# Fitting a minibinder to a greasy surface with charged edges

A hydrophobic surface bordered by charges asks two things of a binder. Nonpolar side chains must fit closely enough to displace water, while any charged group covered along the way needs a partner to make up for the water it loses. This site, on a protein kinase from Caulobacteraceae, poses that problem with a stretch of leucines and isoleucines that has an arginine on one side and acidic residues on another.

The target, possibly a single domain of the protein: MITQPTSIELIESVIRFIEERAAPQLKDRDAFHARVAVNALAAIKREIAGGAAAEDAQTARMAELLGHDGDWAALNTELCGKIRDGEISPTDPALLAHLKASIIDQVRIDQPQYAGLKTLAG

The starting design, a 64-residue minibinder: SSAQKIIKIIRKAIKSGSLDSYQFLEYAVAIFELIEEEEDEETKKELVELLLEMKEEYKKKKNQ

This is the structural model for those sequences.
Amino acid sequence: MITQPTSIELIESVIRFIEERAAPQLKDRDAFHARVAVNALAAIKREIAGGAAAEDAQTARMAELLGHDGDWAALNTELCGKIRDGEISPTDPALLAHLKASIIDQVRIDQPQYAGLKTLAG
Amino acid sequence: SSAQKIIKIIRKAIKSGSLDSYQFLEYAVAIFELIEEEEDEETKKELVELLLEMKEEYKKKKNQ
Repeated sequence: MITQPTSIELIESVIRFIEERAAPQLKDRDAFHARVAVNALAAIKREIAGGAAAEDAQTARMAELLGHDGDWAALNTELCGKIRDGEISPTDPALLAHLKASIIDQVRIDQPQYAGLKTLAG
Repeated sequence: SSAQKIIKIIRKAIKSGSLDSYQFLEYAVAIFELIEEEEDEETKKELVELLLEMKEEYKKKKNQ
């Protein structure tokens, strides 16, 4: 069975074309904009490659903290309410691990060169 | 306290809708570090609530 290329594979093909064929033929402002285009595509690629997995992991951790399944938005809202109401302690180790992992996920997807990442992961 | 001053600044910035995605991430990291350092349970609770609210706002912004 022949399968279609994934969105990631398509993005990688476009990036490769720009970096290897198009960008070397450009100068000044056009070369700068080609670099910007590649960076934008790389960001989209990171979101597709890891965003759904990060959201699923976050949802699973919240479901475990709250003791039932649900979607991300519903669970996040309930978690906030239970912390506000004192039902979950702000010192709960599983809560803190969840918060830290969520921040690390978002930094790696959106700003992988963020200097504070080493402190978080460290 | 300095943690309470930072909470007020960040909460105001969130409500105004003036934060860009880099600022959201910088503030989230800073809040988490304060959570780890803070010994006052009520202040720690407020920091956690702020972080959860920021997480939701950031997700909404990404979906626009």

The structures and binding effects described here are plausible, but all are computed predictions rather than measurements.

The binder meets the target with its second and third helices. Each mutant carries one substitution and is compared with the parent, meaning the best design so far.

## The rim around the target's Arg84 and Pro90

Bearing the E53L substitution in helix 3, the binder is predicted to bind with about unchanged strength. In the parent, Glu53 forms a salt bridge with the target's Arg84. Leucine finds no lasting partner, and the binder's Lys45 also lets go of Arg84, while its Glu56 settles against the target's Trp72. The bridge may be dispensable because the binder's Glu49 already pairs with the same arginine. The parent keeps Glu53.

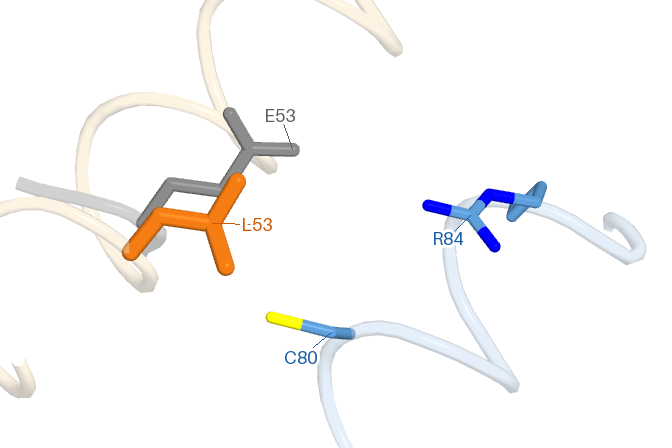
E53L beside the target's Cys80 and Arg84, with the old side chain in gray, the new one in orange and target residues in blue. These views use one predicted model apiece and draw its polar contacts as dashes; the text goes by what most predictions agree on, which may be fewer bonds.

With E41Q in place, the binder roughly matches the parent in the predictions. Glu41, also in helix 3, rests against Pro90 in a target loop, whereas glutamine only grazes Pro90 and Thr91. The binder's Glu56 again picks up the target's Trp72. Glutamine has the length of glutamate without the charge, which suggests that the charge contributes little here. The substitution is not carried forward.

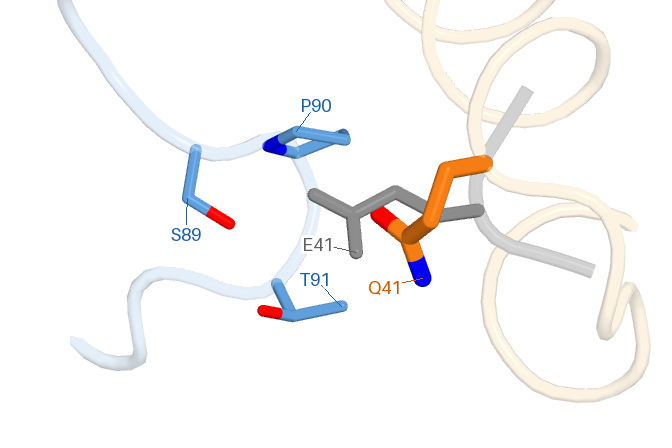
E41Q next to the target's Ser89, Pro90 and Thr91.

## The acidic patch and the outlying loops

The K62T mutant's predicted engagement with the target fades. Lys62, near the binder's C terminus, forms salt bridges with the target's Glu47 and Asp110. With threonine there, no reliable bound arrangement emerges, so there are no new contacts to inspect. A short, neutral side chain presumably cannot stand in for an amine that reaches these carboxylates.

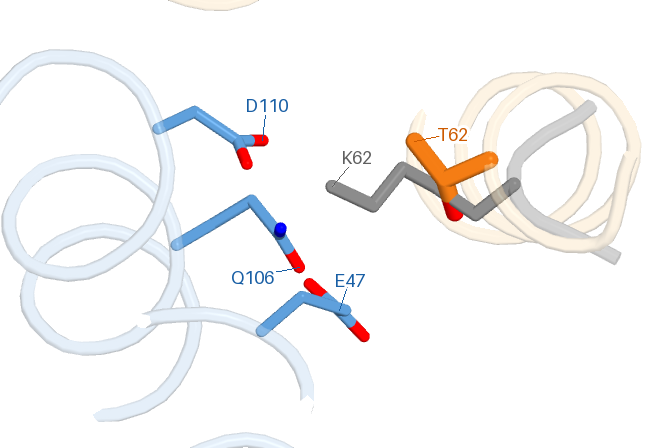
K62T with the target's Glu47, Gln106 and Asp110.

K62R preserves the positive charge, and this mutant is computed to bind more weakly than the parent. It cannot be placed on the target with confidence either, leaving the fate of the bridges to Glu47 and Asp110 unknown. Taken with threonine, it suggests that charge alone is insufficient: lysine's flexible chain and compact tip may fit where arginine's broad, flat one does not. Lys62 stays.

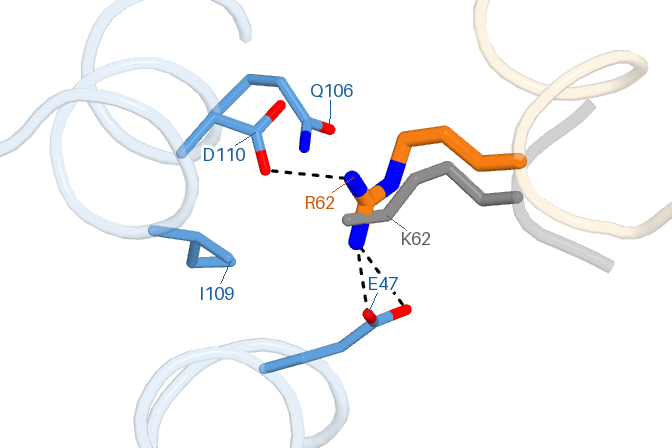
K62R with the target's Glu47, Gln106, Ile109 and Asp110.

The modelled effect of E41D on binding is detrimental. Where the binder's Glu41 leans on the target's Pro90, the aspartate mutant yields no trustworthy complex to compare. Since glutamine is tolerated and the shorter aspartate is not, length seems to matter more than charge. Aspartate is also a poorer helix former than either, so the cost could lie within the binder. Glu41 is retained.

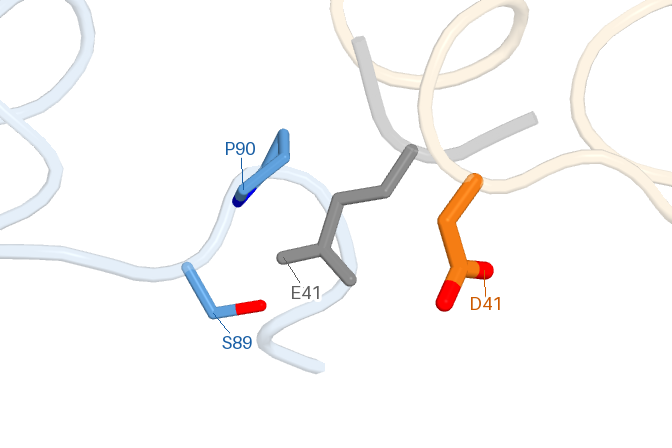
E41D beside the target's Ser89 and Pro90.

For this binder, Y22L in helix 2 is expected to make little difference to binding. Tyr22 lies against the target's loop residues Gln111 and Tyr114. Leucine keeps only Gln111, and the binder's Val29 loses touch with Tyr114 as well. The aromatic ring apparently adds little at this edge, and the parent is unchanged.

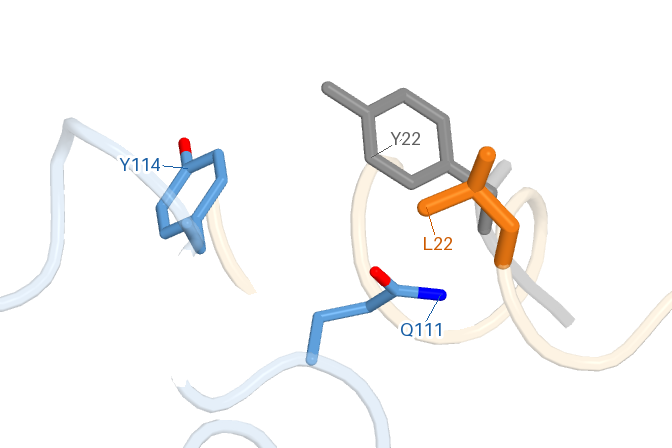
Y22L near the target's Gln111 and Tyr114.

## The hydrophobic centre around the target's Leu99

Bearing the L51M substitution, the binder is predicted to bind the target more strongly. Leu51, midway along helix 3, sits against the target's Leu99 and Ile103, while methionine in this model contacts just Ile103. The contacts alone therefore do not explain the gain. One possibility is that a slender, unbranched side chain adapts more easily to the space between the helices. This mutant becomes the parent.

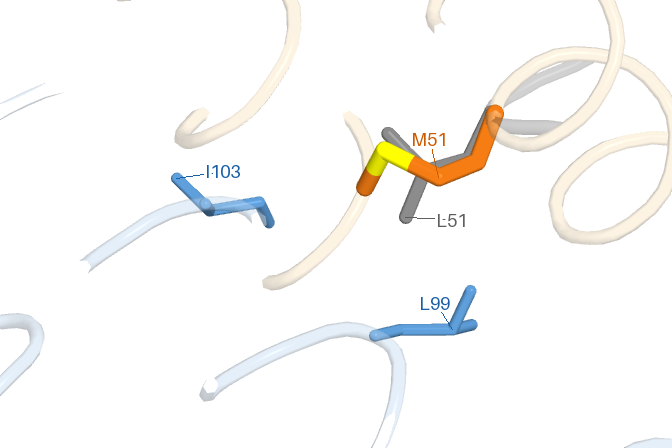
L51M facing the target's Leu99 and Ile103.

With L52I in place, the binder's computed binding is about level with the new parent's. Leu52 touches the target's Asn76, Leu79 and Cys80 and makes a backbone hydrogen bond to Asn76. Isoleucine gives up Asn76 and reaches Leu99, which the binder's Val48 releases. The binder's Lys55 switches a hydrogen bond from the target's His98 to Gln106, and helix 2 gains some packing. These exchanges seem to cancel out, and Leu52 stays.

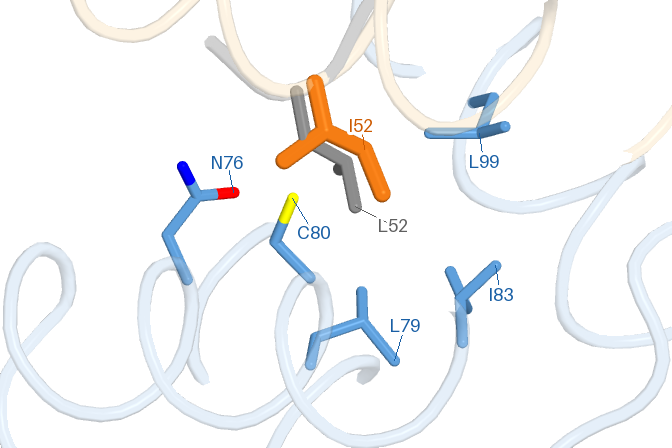
L52I among the target's Asn76, Leu79, Cys80, Ile83 and Leu99.

The V48L mutant's hold on the target is expected to weaken. In helix 3, Val48 nestles against the target's Ile83, Pro90 and Leu99. Leucine is larger, yet it loses Leu99, and the binder's Phe32 shifts from the target's Ile103 to Leu120. The spot may be sized for valine, with extra bulk nudging the binder off the central hydrophobic residues. The parent keeps Val48.

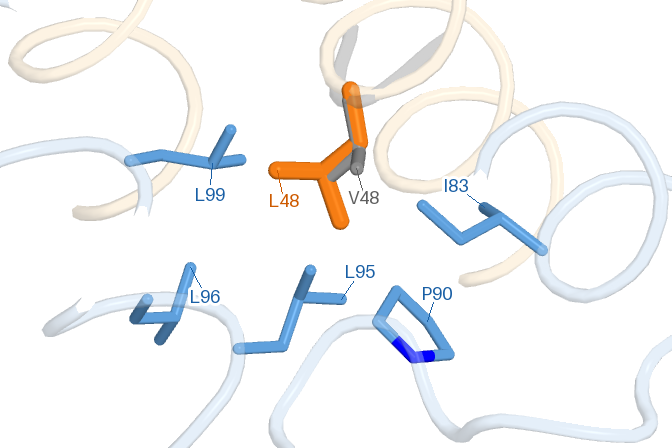
V48L with the target's Ile83, Pro90, Leu95, Leu96 and Leu99.

## The target's polar border, from Tyr114 to His98

Next comes E26D in helix 2, a mutant predicted to bind about as strongly as the parent. Glu26 only brushes the target's Tyr114, whereas aspartate lies against it and forms hydrogen bonds, including one involving backbone. The binder's Tyr22 and Leu25 also gain contacts with that loop, but its Val48 loses the target's Leu99. Hydrogen bonds at an edge compete with water, which may be why they bring no net benefit. The substitution is left behind.

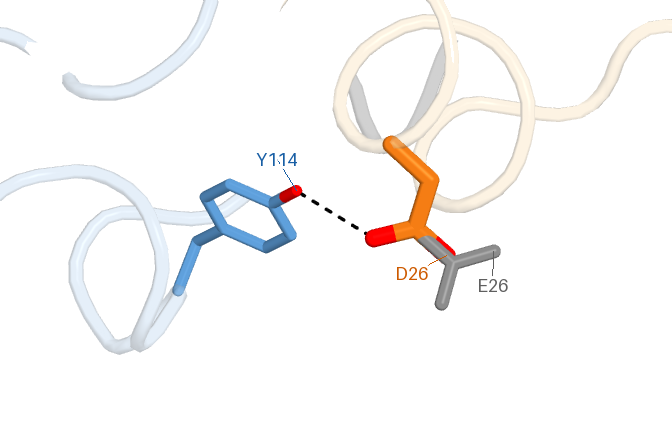
E26D beside the target's Tyr114.

The computed effect of Y58R on binding is favorable. Tyr58, late in helix 3, rests on the target's Gln106 and donates a hydrogen bond to Asp110. Arginine preserves the Gln106 contact and forms salt bridges with Asp110 and Glu47, so a cation probably suits this acidic patch better than a neutral hydroxyl does. Packing shifts elsewhere too: among other changes, the binder's Val29 gains the target's Ile103, while its Val48 leaves Pro90. The parent now carries both Met51 and Arg58.

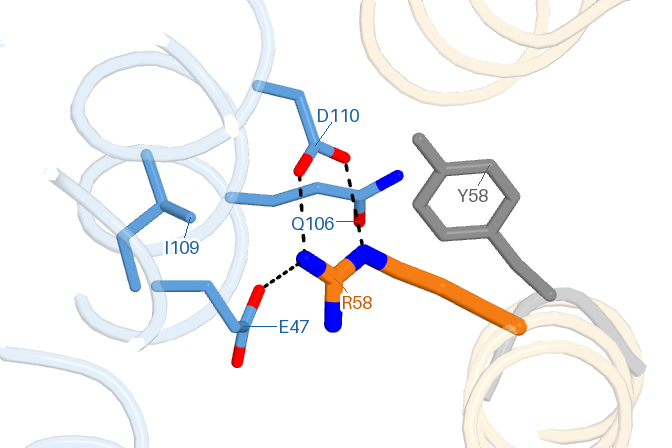
Y58R with the target's Glu47, Gln106, Ile109 and Asp110.

For this binder, K55P is predicted to hinder binding severely. Lys55 lies along the target's Trp72 and Ser102 and hydrogen bonds to His98 and Ser102. Proline retains only Trp72, and one turn away the binder's Arg58 loses its bridge to the target's Glu47. Proline lacks both lysine's amine and the backbone NH that a helix relies on, so it probably distorts helix 3 as well as removing polar contacts. Lys55 stays.

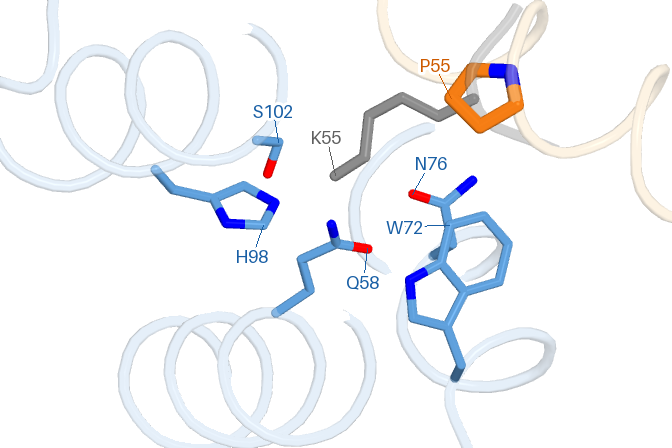
K55P amid the target's Gln58, Trp72, Asn76, His98 and Ser102.

## The target's Ile103 and the surrounding surface

Bearing the F32Y substitution in helix 2, the binder shows essentially the same modelled affinity. Either ring contacts the target's Leu99, Lys100, Ile103 and Leu120. The added hydroxyl gains no hydrogen bond to the target, which suggests that the ring does the work. The parent keeps Phe32.

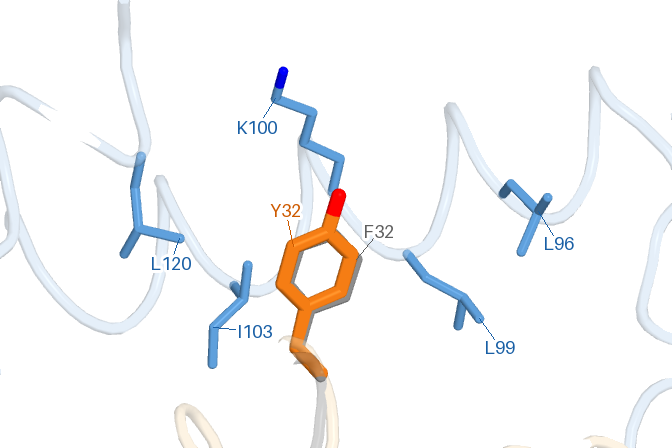
F32Y with the target's Leu96, Leu99, Lys100, Ile103 and Leu120.

With Y22A in place, the binder is expected to perform much like the parent. Tyr22 touches the target's Gln111 in this parent, and alanine makes no persistent contact at all. Together with the leucine mutant, this implies that the interface depends little on the side chain at position 22. Alanine is not adopted.

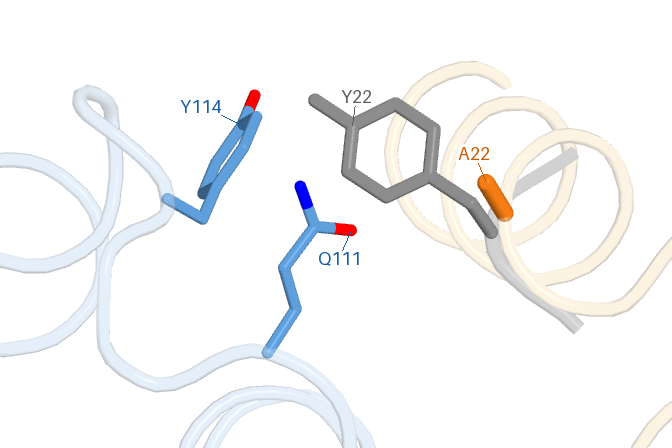
Y22A near the target's Gln111 and Tyr114.

The M51W mutant's predicted engagement with the target falls sharply. In the current parent, Met51 contacts the target's Leu99 and Ile103, and tryptophan keeps these while adding Ser102. However, the binder's Lys55 loses its packing against Ser102, its Val29 leaves Ile103 and its Tyr22 leaves Gln111. New contacts with the target's Arg84 and Gln106 do not make up the difference.

A bulky, rigid indole may wedge the surfaces out of register. That reading fits the order at this position, with pliable methionine ahead of branched leucine and far ahead of tryptophan. Met51 stays.

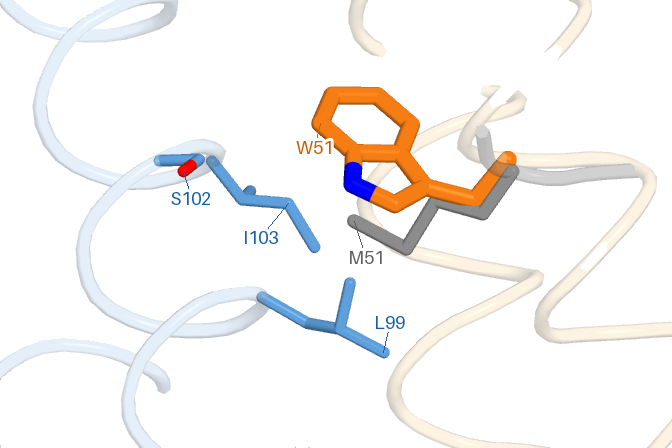
M51W facing the target's Leu99, Ser102 and Ile103.

## The flanks near the target's Trp72 and Gln111

E56L in helix 3 gives a mutant computed to bind about as well as the parent. Glu56 skims the target's Trp72, Asn76 and Thr77, and leucine is just as loosely engaged, though it also approaches Ala73. A hydrophobic side chain pays off when it is buried, and this one probably remains too exposed. The parent is unchanged.

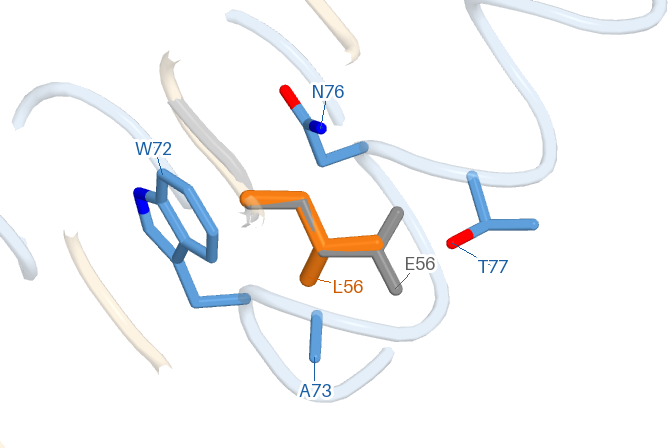
E56L alongside the target's Trp72, Ala73, Asn76 and Thr77.

The predicted effect of L25V on binding is roughly neutral. Leu25 in helix 2 meets the target's Gln106, Val107 and Gln111. Valine trades Gln106 for Asp110 and Tyr114, and the binder's Ser21 also reaches Asp110. Further along, the binder's Val29 loses the target's Ile103 and Leu120, and its Phe32 loses Leu120. Closer contact in one part of the helix seems to be paid for in another, and Leu25 stays.

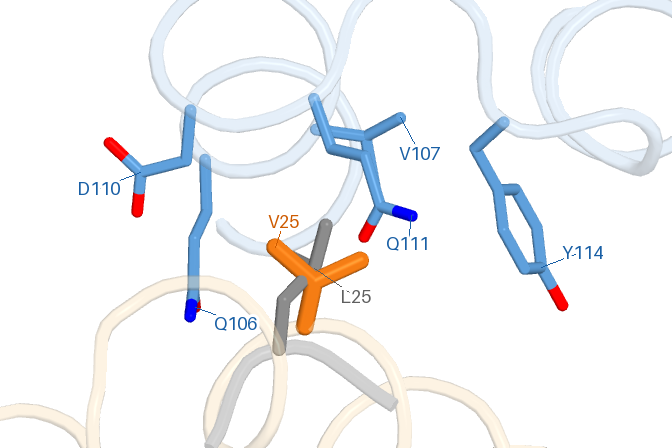
L25V among the target's Gln106, Val107, Asp110, Gln111 and Tyr114.

## The interface as a whole

The best design carries L51M and Y58R: SSAQKIIKIIRKAIKSGSLDSYQFLEYAVAIFELIEEEEDEETKKELVELMLEMKEERKKKKNQ

It is predicted to bind far better than the starting design, and its interface is modelled with confidence.

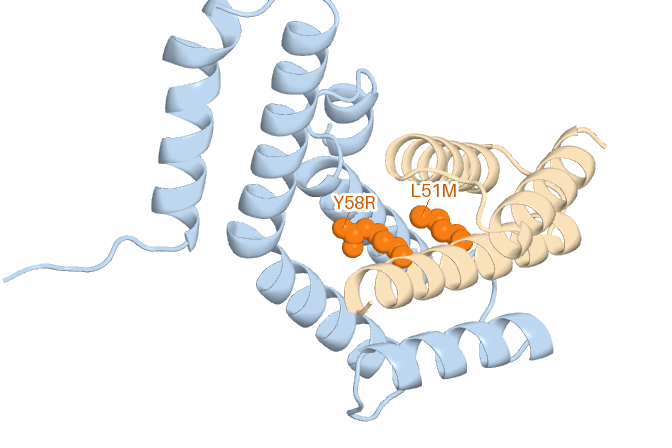
The final complex, with the target in pale blue, the binder in pale orange and the changed side chains, Met51 and Arg58, as orange spheres.

In the hydrophobic centre, the predictions favor fit over bulk. The target's Leu99 and Ile103 are best met by a flexible methionine at binder position 51, with a small valine at 48. Position 52 accepts leucine or isoleucine, and position 32 accepts phenylalanine or tyrosine.

Toward the target's Glu47 and Asp110, they favor positive side chains of particular shapes: arginine at binder position 58 and lysine at 62, although alternatives at 62 are tested only alongside Tyr58. They also favor lysine at 55, where it can hydrogen bond to the target's His98 and Ser102. Binder positions 22, 25, 26, 53 and 56 tolerate the substitutions tried but gain nothing clear from them.

The changes to avoid, by these predictions, are threonine or arginine at 62, aspartate at 41, leucine at 48 and, above all, tryptophan at 51 or a helix-breaking proline at 55.